# Substitutions at the interface of a nanobody with a putative pterin-4-alpha-carbinolamine dehydratase

The target is a putative pterin-4-alpha-carbinolamine dehydratase from Betaproteobacteria.

Target sequence: MSKPNTLAQDFDFAKVLPEWRVNLDTQELERVFVFKDFKRAFEFMTLCADFAEQLDHHPDWSNAWNKVSVRLSTHSMKALTELDITMACTMDQFALKVSA

Starting nanobody, numbered sequentially along the chain: QLQLVESGGGLVQAGGSMRLSCAASGTSDILFIGWHRQAPGKQRELVARIIRGYPFYDDSVKGRFTISRDNTKNTVYLQMNSLKVEDTAVYYCAAVSLDYRPGSFKGYDYWGQGTQVTVSS

Predicted structure:
């Protein structure tokens, strides 16, 4: 009972997360977000950081100028979990809001 | 802004079933939404949540409760089967919203008024 966040075996990543690459060998979700400038990229990261603390689930990410490269995984489970899906969906929404 | 209104609570015998509804209204996008409960003398605890169709359940209700969402009615349901006396609590609908206009994200603090579920032996 230590796996409250496991995904259904047939979880449809392409339907839920069409912009993310799923690497099942490494059990990671990957996406690079591209913004108009550094200010927008940093606003995006600031929102994501606040939410990551609320969820207690943090991305492995980097920023270079207007790009934010993200990898999500659940290290304690060595697998993708519901937390990775939740974080990815949230990051997608924050990117849209910041870019609008 | 979100408003959440729960309905469907009441008295039920152990082993019975009940469905709770949460009607959501307002202008804010919902990132995820779900149910919490607070039993007498206990802290409020997560029961279930759903994010973009993906459900998550607390271990104490897994296999007995089902969360679902009707996007056409902007309503979230909690189907509760095989109810136990231990399920007696006030059940709250709660949502995390994404209301971004430069400067902030606030979430999870949208709560309904609660609906009482009482399971009798």
């Amino acid at each position: 009972m230590s796996k409250p966040n496991t995904l259904a075996q047939d979880f449809d990543f392409a339907k839920v997360l069409p912009e993310w690459r799923v690497n099942l060998d490494t059990q990671e979700l990957e996406r690079v977000f591209v913004f108009k400038d550094f200010k927008r990229a940093f606003e995006f990261m600031t929102l994501c950081a606040d939410f990551a603390e609320q969820l207690d689930h943090h991305p492995d990410w980097s920023n270079a100028w207007n790009k934010v490269s993200v990898r999500l995984s659940t290290h304690s489970m060595k697998a993708l979990t519901e937390l990775d899906i939740t974080m990815a969906c949230t990051m997608d929404q924050f990117a849209l809001k910041v870019s609008a | 802004q979100l408003q959440l209104v729960e309905s469907g609570g009441g008295l039920v015998q152990a082993g019975g079933s009940m469905r709770l509804s949460c009607a959501a209204s307002g202008t804010s996008d919902i990132l995820f939404i779900g149910w919490h409960r607070q039993a007498p003398g206990k802290q409020r605890e997560l029961v279930a949540r759903i994010i973009r169709g993906y459900p998550f359940y607390d271990d104490s209700v897994k296999g007995r409760f089902t969360i679902s969402r009707d996007n056409t009615k902007n309503t979230v349901y909690l189907q509760m089967n095989s109810l136990k006396v231990e399920d007696t609590a006030v059940y709250y609908c709660a949502a995390v919203s994404l209301d971004y206009r430069p400067g902030s994200f606030k979430g999870y603090d949208y709560w309904g008024q609660g609906t009482q579920v009482t399971v009798s032996s």

All structures and outcomes described here are computed rather than measured, and real binding may differ.

## CDR3 around target D50, and CDR2 at target E82

Introduced into the starting binder, P to K at position 102 is a predicted setback for binding. The CDR3 proline has no steady contact with the target, yet with lysine the binder cannot be placed with confidence. No lost contact explains this result.

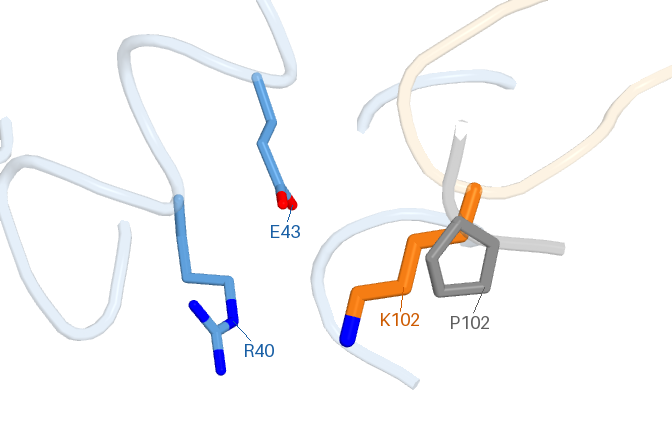
P to K at position 102 near target R40 and E43, with the old side chain in gray, the new one in orange and target residues in blue. Throughout, dashed lines are the polar contacts of just the one model drawn; the text follows the consensus of the predictions, so the two can differ.

Carrying Y to W at position 100 and K to G at position 106, the binder forms a modelled interaction that roughly matches that of the running best. Y100 only grazes target L47 and K97, whereas W100 lies against D50, F51 and F94. G106 brushes target Q54, where the lysine had no lasting contact. The added contacts bring no clear gain, and the starting design stays.

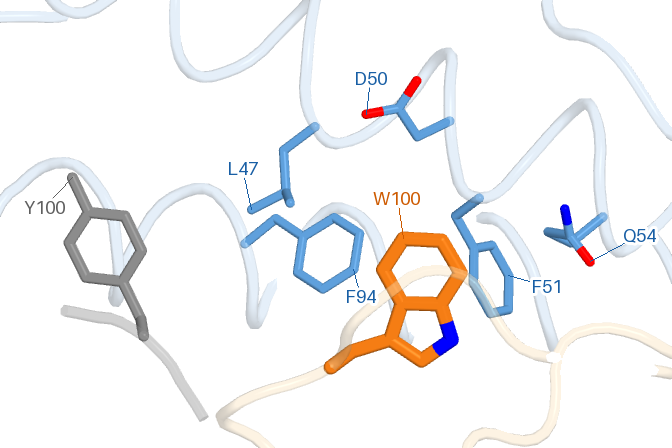
Y to W at position 100 among target L47, D50, F51, Q54 and F94, with the old binder laid onto the new pose.

After D to E at position 29 and F to I at position 56, the binder is expected to lose affinity. D29 in CDR1 has no steady partner, while F56 in CDR2 rests against target E82. The variant has no reliable pose. Loss of the flat aromatic ring may be responsible, but the two substitutions are not separated.

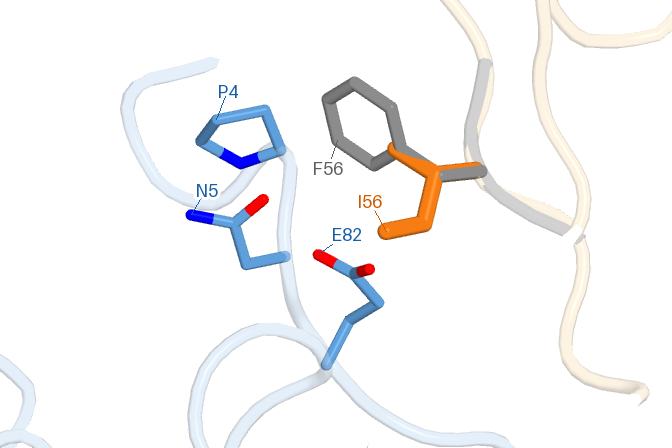
F to I at position 56 near target P4, N5 and E82, with the variant laid onto the earlier design's pose.

Assuming the binder acquires both P to K at position 102 and K to G at position 106, the complex is predicted to be more stable. Neither original residue holds the target steadily, but K102 now lies against target D50, and G106 forms a backbone-to-backbone hydrogen bond with target Q54. Since K102 alone is unfavorable, the glycine makes the difference here, perhaps by letting the loop bend toward the helix. Both substitutions are carried forward.

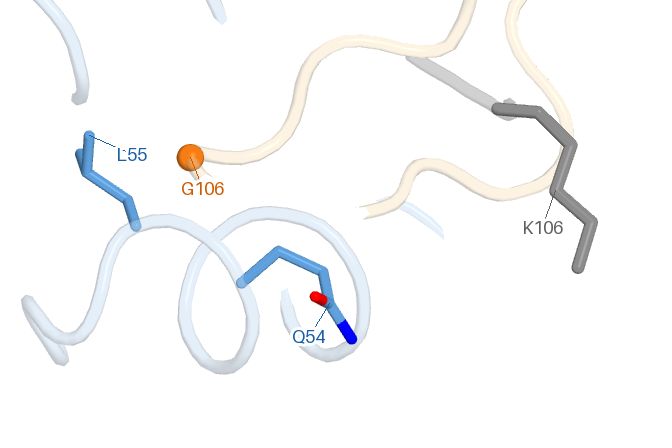
K to G at position 106 beside target Q54 and L55, with the old binder laid onto the new pose.

In this new running best, the computed effect of Y to W at position 100 is strongly unfavorable. Y100 now hydrogen bonds to target D50 and the backbone of F51, and packs against F51 and F94. With tryptophan, no dependable arrangement emerges. This version of the loop may rely on the tyrosine's hydrogen bonds or lack room for a larger ring.

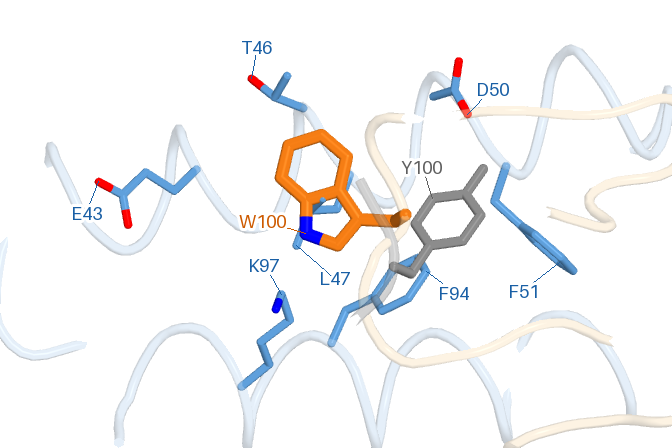
Y to W at position 100 near target L47, D50, F51 and F94, with the variant laid onto the earlier design's pose.

## CDR1 and CDR3 on the helices bearing target F51 and F94

Introduced together, V to W at position 96 and F to S at position 105 are a large setback for predicted binding. V96 lightly touches target F51, and F105 lightly touches Q54, but the variant cannot be positioned reliably. Either crowding by the tryptophan or loss of the phenylalanine's support for the loop could account for this.

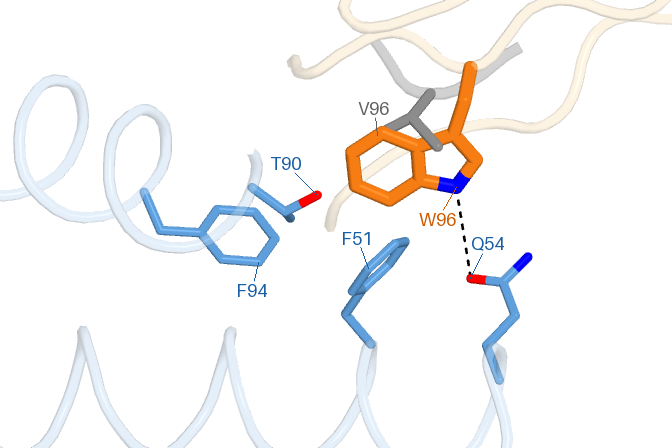
V to W at position 96 near target F51, Q54, T90 and F94.

Carrying L to I at position 31 and G to L at position 107, the binder forms a predicted interaction stronger than that of the running best. In CDR1, L31 contacts target Q93, while I31 also reaches T90 and F94. In CDR3, L107 packs against target F51, Q54 and L55, which the glycine only skimmed. Binder L98 gains packing and a backbone hydrogen bond with target K97, although G106 loses its backbone-to-backbone bond with Q54. Better burial of nonpolar surface is a plausible cause, with neither substitution separately credited. Both are kept.

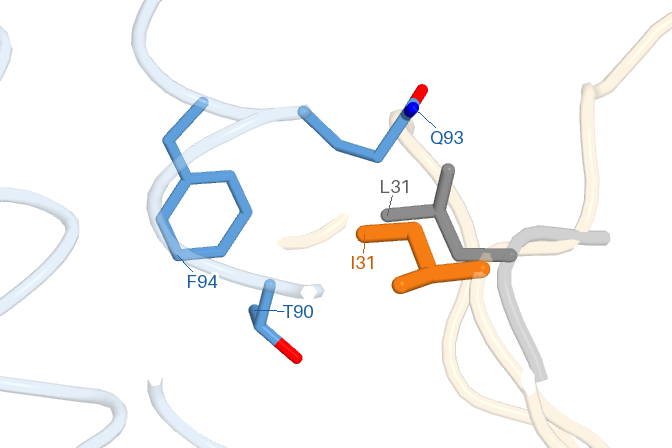
L to I at position 31 beside target T90, Q93 and F94.

After G to Y at position 103, the binder shows a loss in computed affinity. The glycine backbone hydrogen bonds to target D50, whereas the tyrosine finds no steady partner. Binder Y100 also loses its bond to D50, and binder Y54 its contact with target V16. A bulky residue probably disturbs a loop shape that glycine allows.

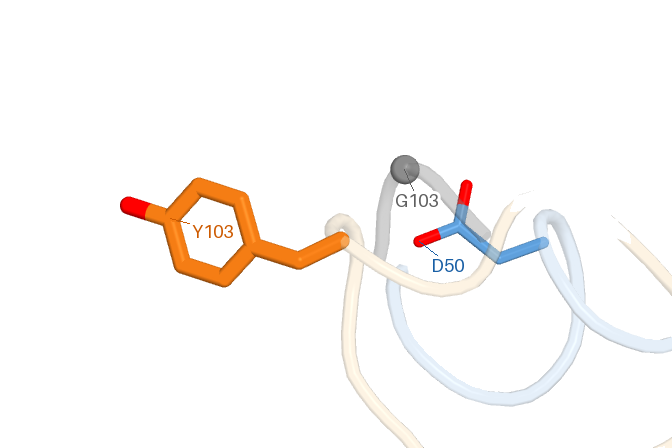
G to Y at position 103 near target D50.

Should the binder acquire L to D at position 107, the complex is expected to be far less stable. The leucine covers target F51, Q54 and L55, and with aspartate the binding mode becomes uncertain. A short, charged side chain is costly to remove from water and likely suits this largely nonpolar patch poorly.

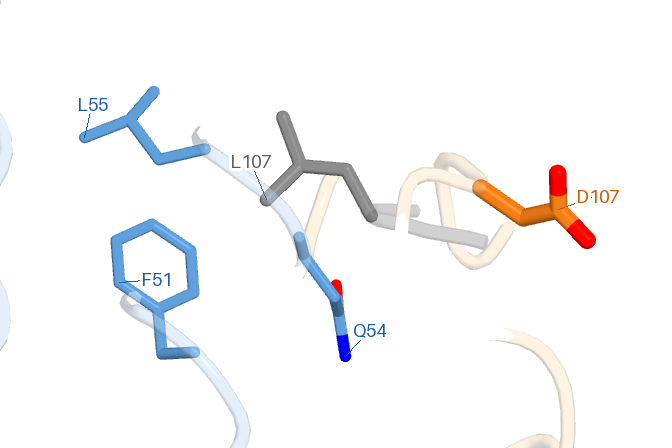
L to D at position 107 beside target F51, Q54 and L55.

For G to S at position 106, the predicted effect on binding is unfavorable. In the running best, G106 makes a hydrogen bond to target Q54 through its backbone. Serine keeps no steady contact, and packing is also lost between binder L107 and target L55, and between binder F56 and target L7. As in the comparison with lysine, the position appears to benefit from glycine's small size or flexibility.

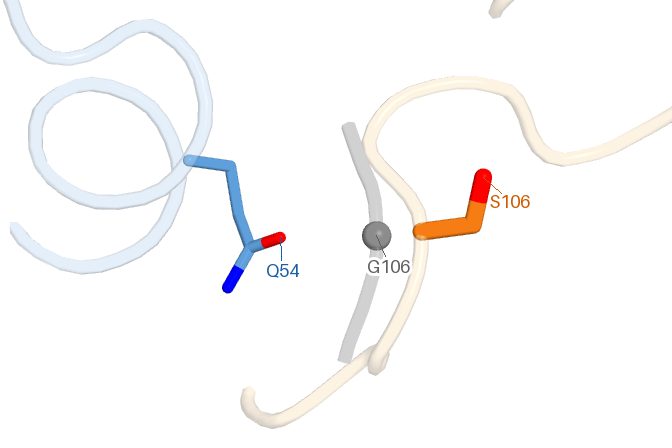
G to S at position 106 near target Q54.

Introduced into the present running best, Y to W at position 100 is a predicted improvement. The tyrosine hydrogen bonds to target D50 and to the backbone of D50 and F51, and packs against D50, F51 and F94. Tryptophan gives up those bonds but extends the packing to L47 and Q54, and it is carried forward. The design in which this same substitution is strongly unfavorable differs only in lacking I31 and L107. One or both may therefore seat the binder so that the broader ring fits.

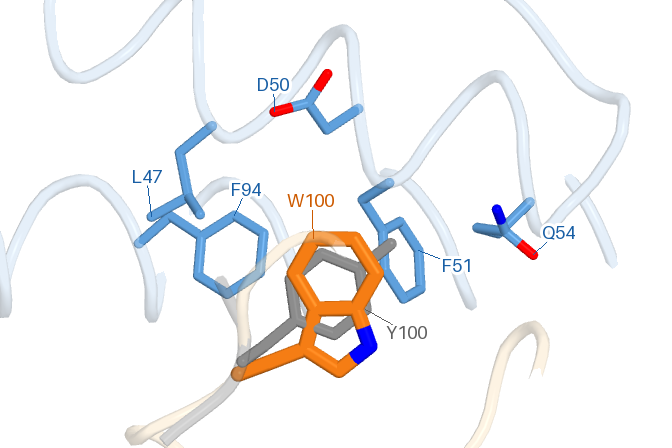
Y to W at position 100 among target L47, D50, F51, Q54 and F94.

## The margin near target E82 and the CDR3 packing surface

After R to G at position 49, the binder shows a large loss in predicted affinity and has no well-defined placement. The CDR2 arginine makes only glancing contact with target L55, E82 and T86, which hardly explains so large an effect. Its salt bridge to E82 in the starting design suggests a role for charge, and glycine may also loosen the local backbone.

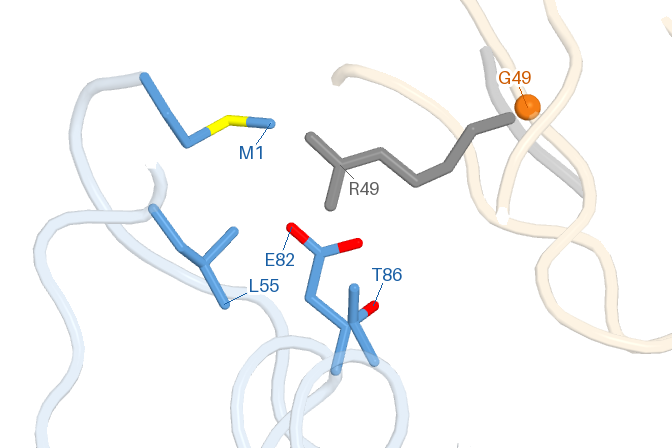
R to G at position 49 near target M1, L55, E82 and T86, with the variant laid onto the earlier design's pose.

Assuming the binder acquires W to M at position 100, the modelled complex is far less stable. Methionine retains none of the tryptophan's packing, and the binder shifts. In the new pose, binder D29 forms a salt bridge with target K97, and binder I31 and R52 gain contacts with Q93. However, binder F32 leaves target T86, and R52 loses its hydrogen bond to the V16 backbone and its packing against D92. A flexible hydrophobic chain seems unable to replace a broad, rigid ring.

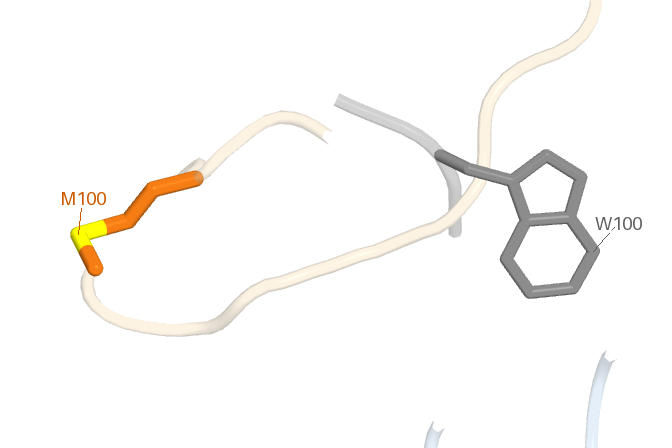
W to M at position 100, with the old binder laid onto the new pose and no target residue close enough to be drawn.

The computed effect of W to M at position 100 combined with L to Y at position 107 is strongly unfavorable. Both original residues press against target F51 and Q54, and without them no trustworthy pose is found. An aromatic ring at position 107 thus does not rescue the methionine, though its own effect remains unknown.

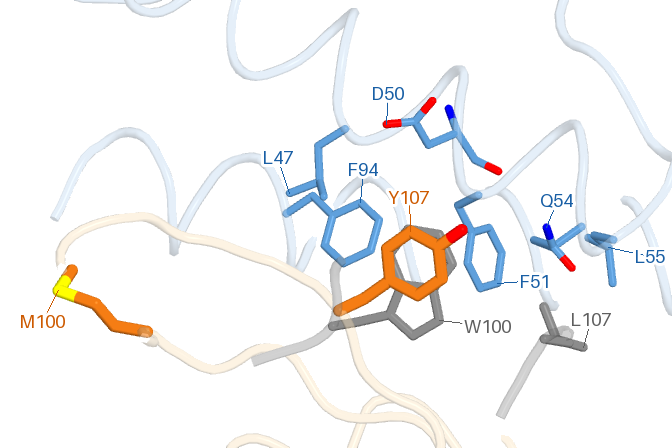
L to Y at position 107 and W to M at position 100 near target D50, F51, Q54, L55 and F94, with the variant laid onto the earlier design's pose.

## CDR1 and CDR2 along the helix bearing target T86 and C89

Introduced into the running best, R to K at position 52 is an essentially neutral change for predicted binding. Both residues hydrogen bond to the backbone of target V16 and lie against V16 and C89. Only arginine adds packing and a salt bridge with target D92, so these appear dispensable when the other contacts persist. The running best keeps R52.

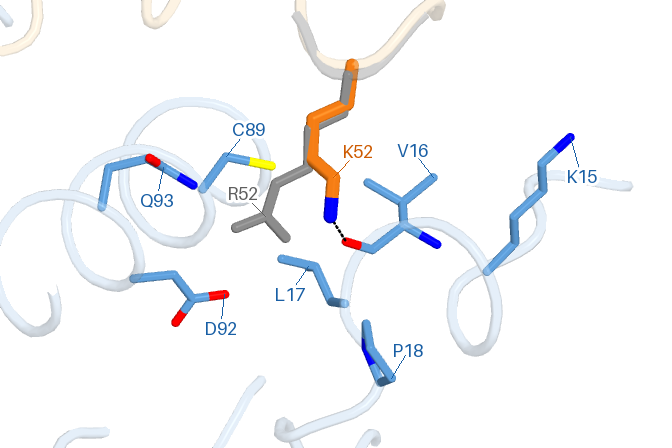
R to K at position 52 near target V16, P18, C89 and D92.

Carrying I to H at position 31 and R to D at position 52, the binder forms a much weaker predicted interaction, with no clear pose. Histidine brings polarity to where I31 meets target T90, Q93 and F94. Aspartate is probably too short to reach the target V16 backbone, and may be repelled by target D92. Either substitution could dominate.

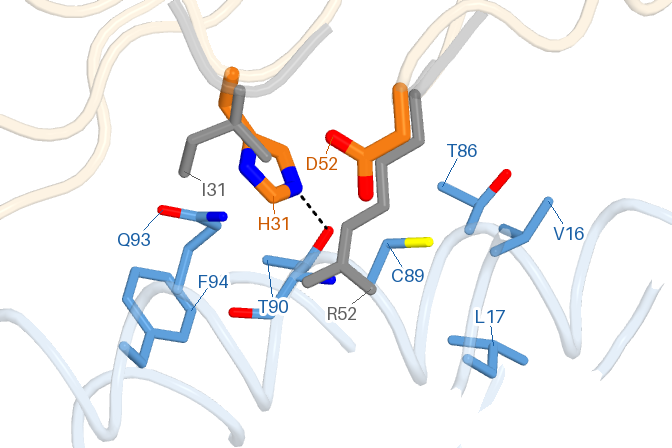
I to H at position 31 and R to D at position 52 near target V16, C89, T90, Q93 and F94.

After I to R at position 51, a large loss in affinity is expected. The isoleucine sits against target T86 and C89, and the arginine variant cannot be confidently placed. A long, charged side chain presumably fits poorly where a compact nonpolar one meets the helix.

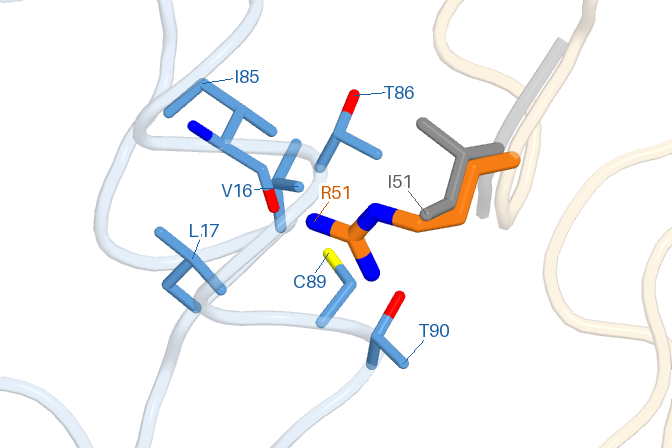
I to R at position 51 near target I85, T86, C89 and T90, with the variant laid onto the earlier design's pose.

If the binder acquires F to I at position 32 and R to Q at position 49, the complex is predicted to be less stable. F32 packs against target F51 and T86, whereas I32 only brushes these and T90. Of the arginine's light contacts, Q49 retains only that with target E82. The smaller isoleucine may fail to span the two helices, although the lost charge could also contribute.

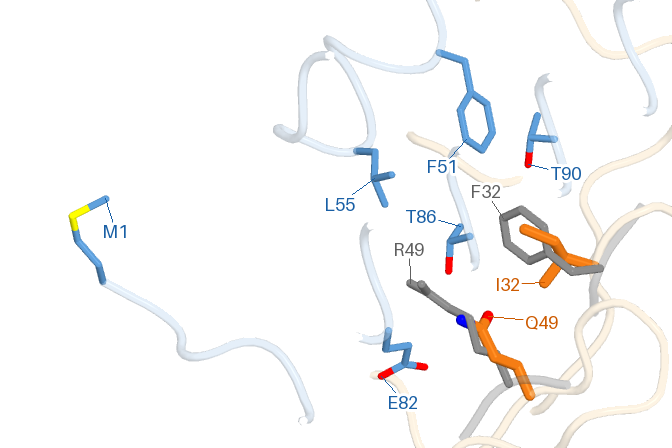
F to I at position 32 and R to Q at position 49 near target F51, L55, E82, T86 and T90.

## The interface as a whole

The overall best design carries L to I at position 31, Y to W at position 100, P to K at position 102, K to G at position 106 and G to L at position 107. It is predicted to bind far better than the starting nanobody, and its interface is modelled with confidence.

Final sequence: QLQLVESGGGLVQAGGSMRLSCAASGTSDIIFIGWHRQAPGKQRELVARIIRGYPFYDDSVKGRFTISRDNTKNTVYLQMNSLKVEDTAVYYCAAVSLDWRKGSFGLYDYWGQGTQVTVSS

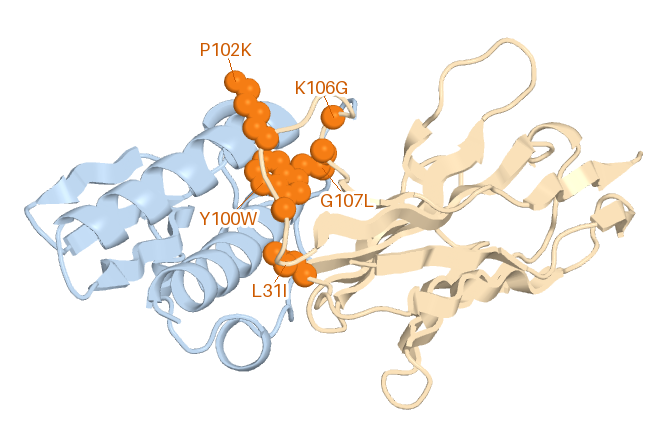
The final complex, with the target in pale blue, the binder in pale orange and the side chains that differ from the start as orange spheres.

The predictions favor a binder that covers the surface around target F51 and F94 with aromatic and aliphatic side chains. Binder position 100 needs an aromatic ring, with tryptophan preferred to tyrosine only once I31 and L107 are present. Leucine at position 107 suits target F51, Q54 and L55, and isoleucine at position 31 suits T90, Q93 and F94. Binder F32 and V96 add to the cover of F51, flanked by L98 on target K97 and K102 on target D50. Glycine is favored at positions 103 and 106, and K102 is part of a gain only alongside G106.

In CDR2, the predictions favor a compact nonpolar residue at position 51 against target T86 and C89, and either arginine or lysine at position 52 to reach the V16 backbone. Binder R49 is best retained despite its light contacts, and probably also F56, which meets target L7, E82 and I85. The changes to avoid are aspartate at position 107, arginine at position 51, methionine at position 100, glycine at position 49, and added side chains at positions 103 and 106.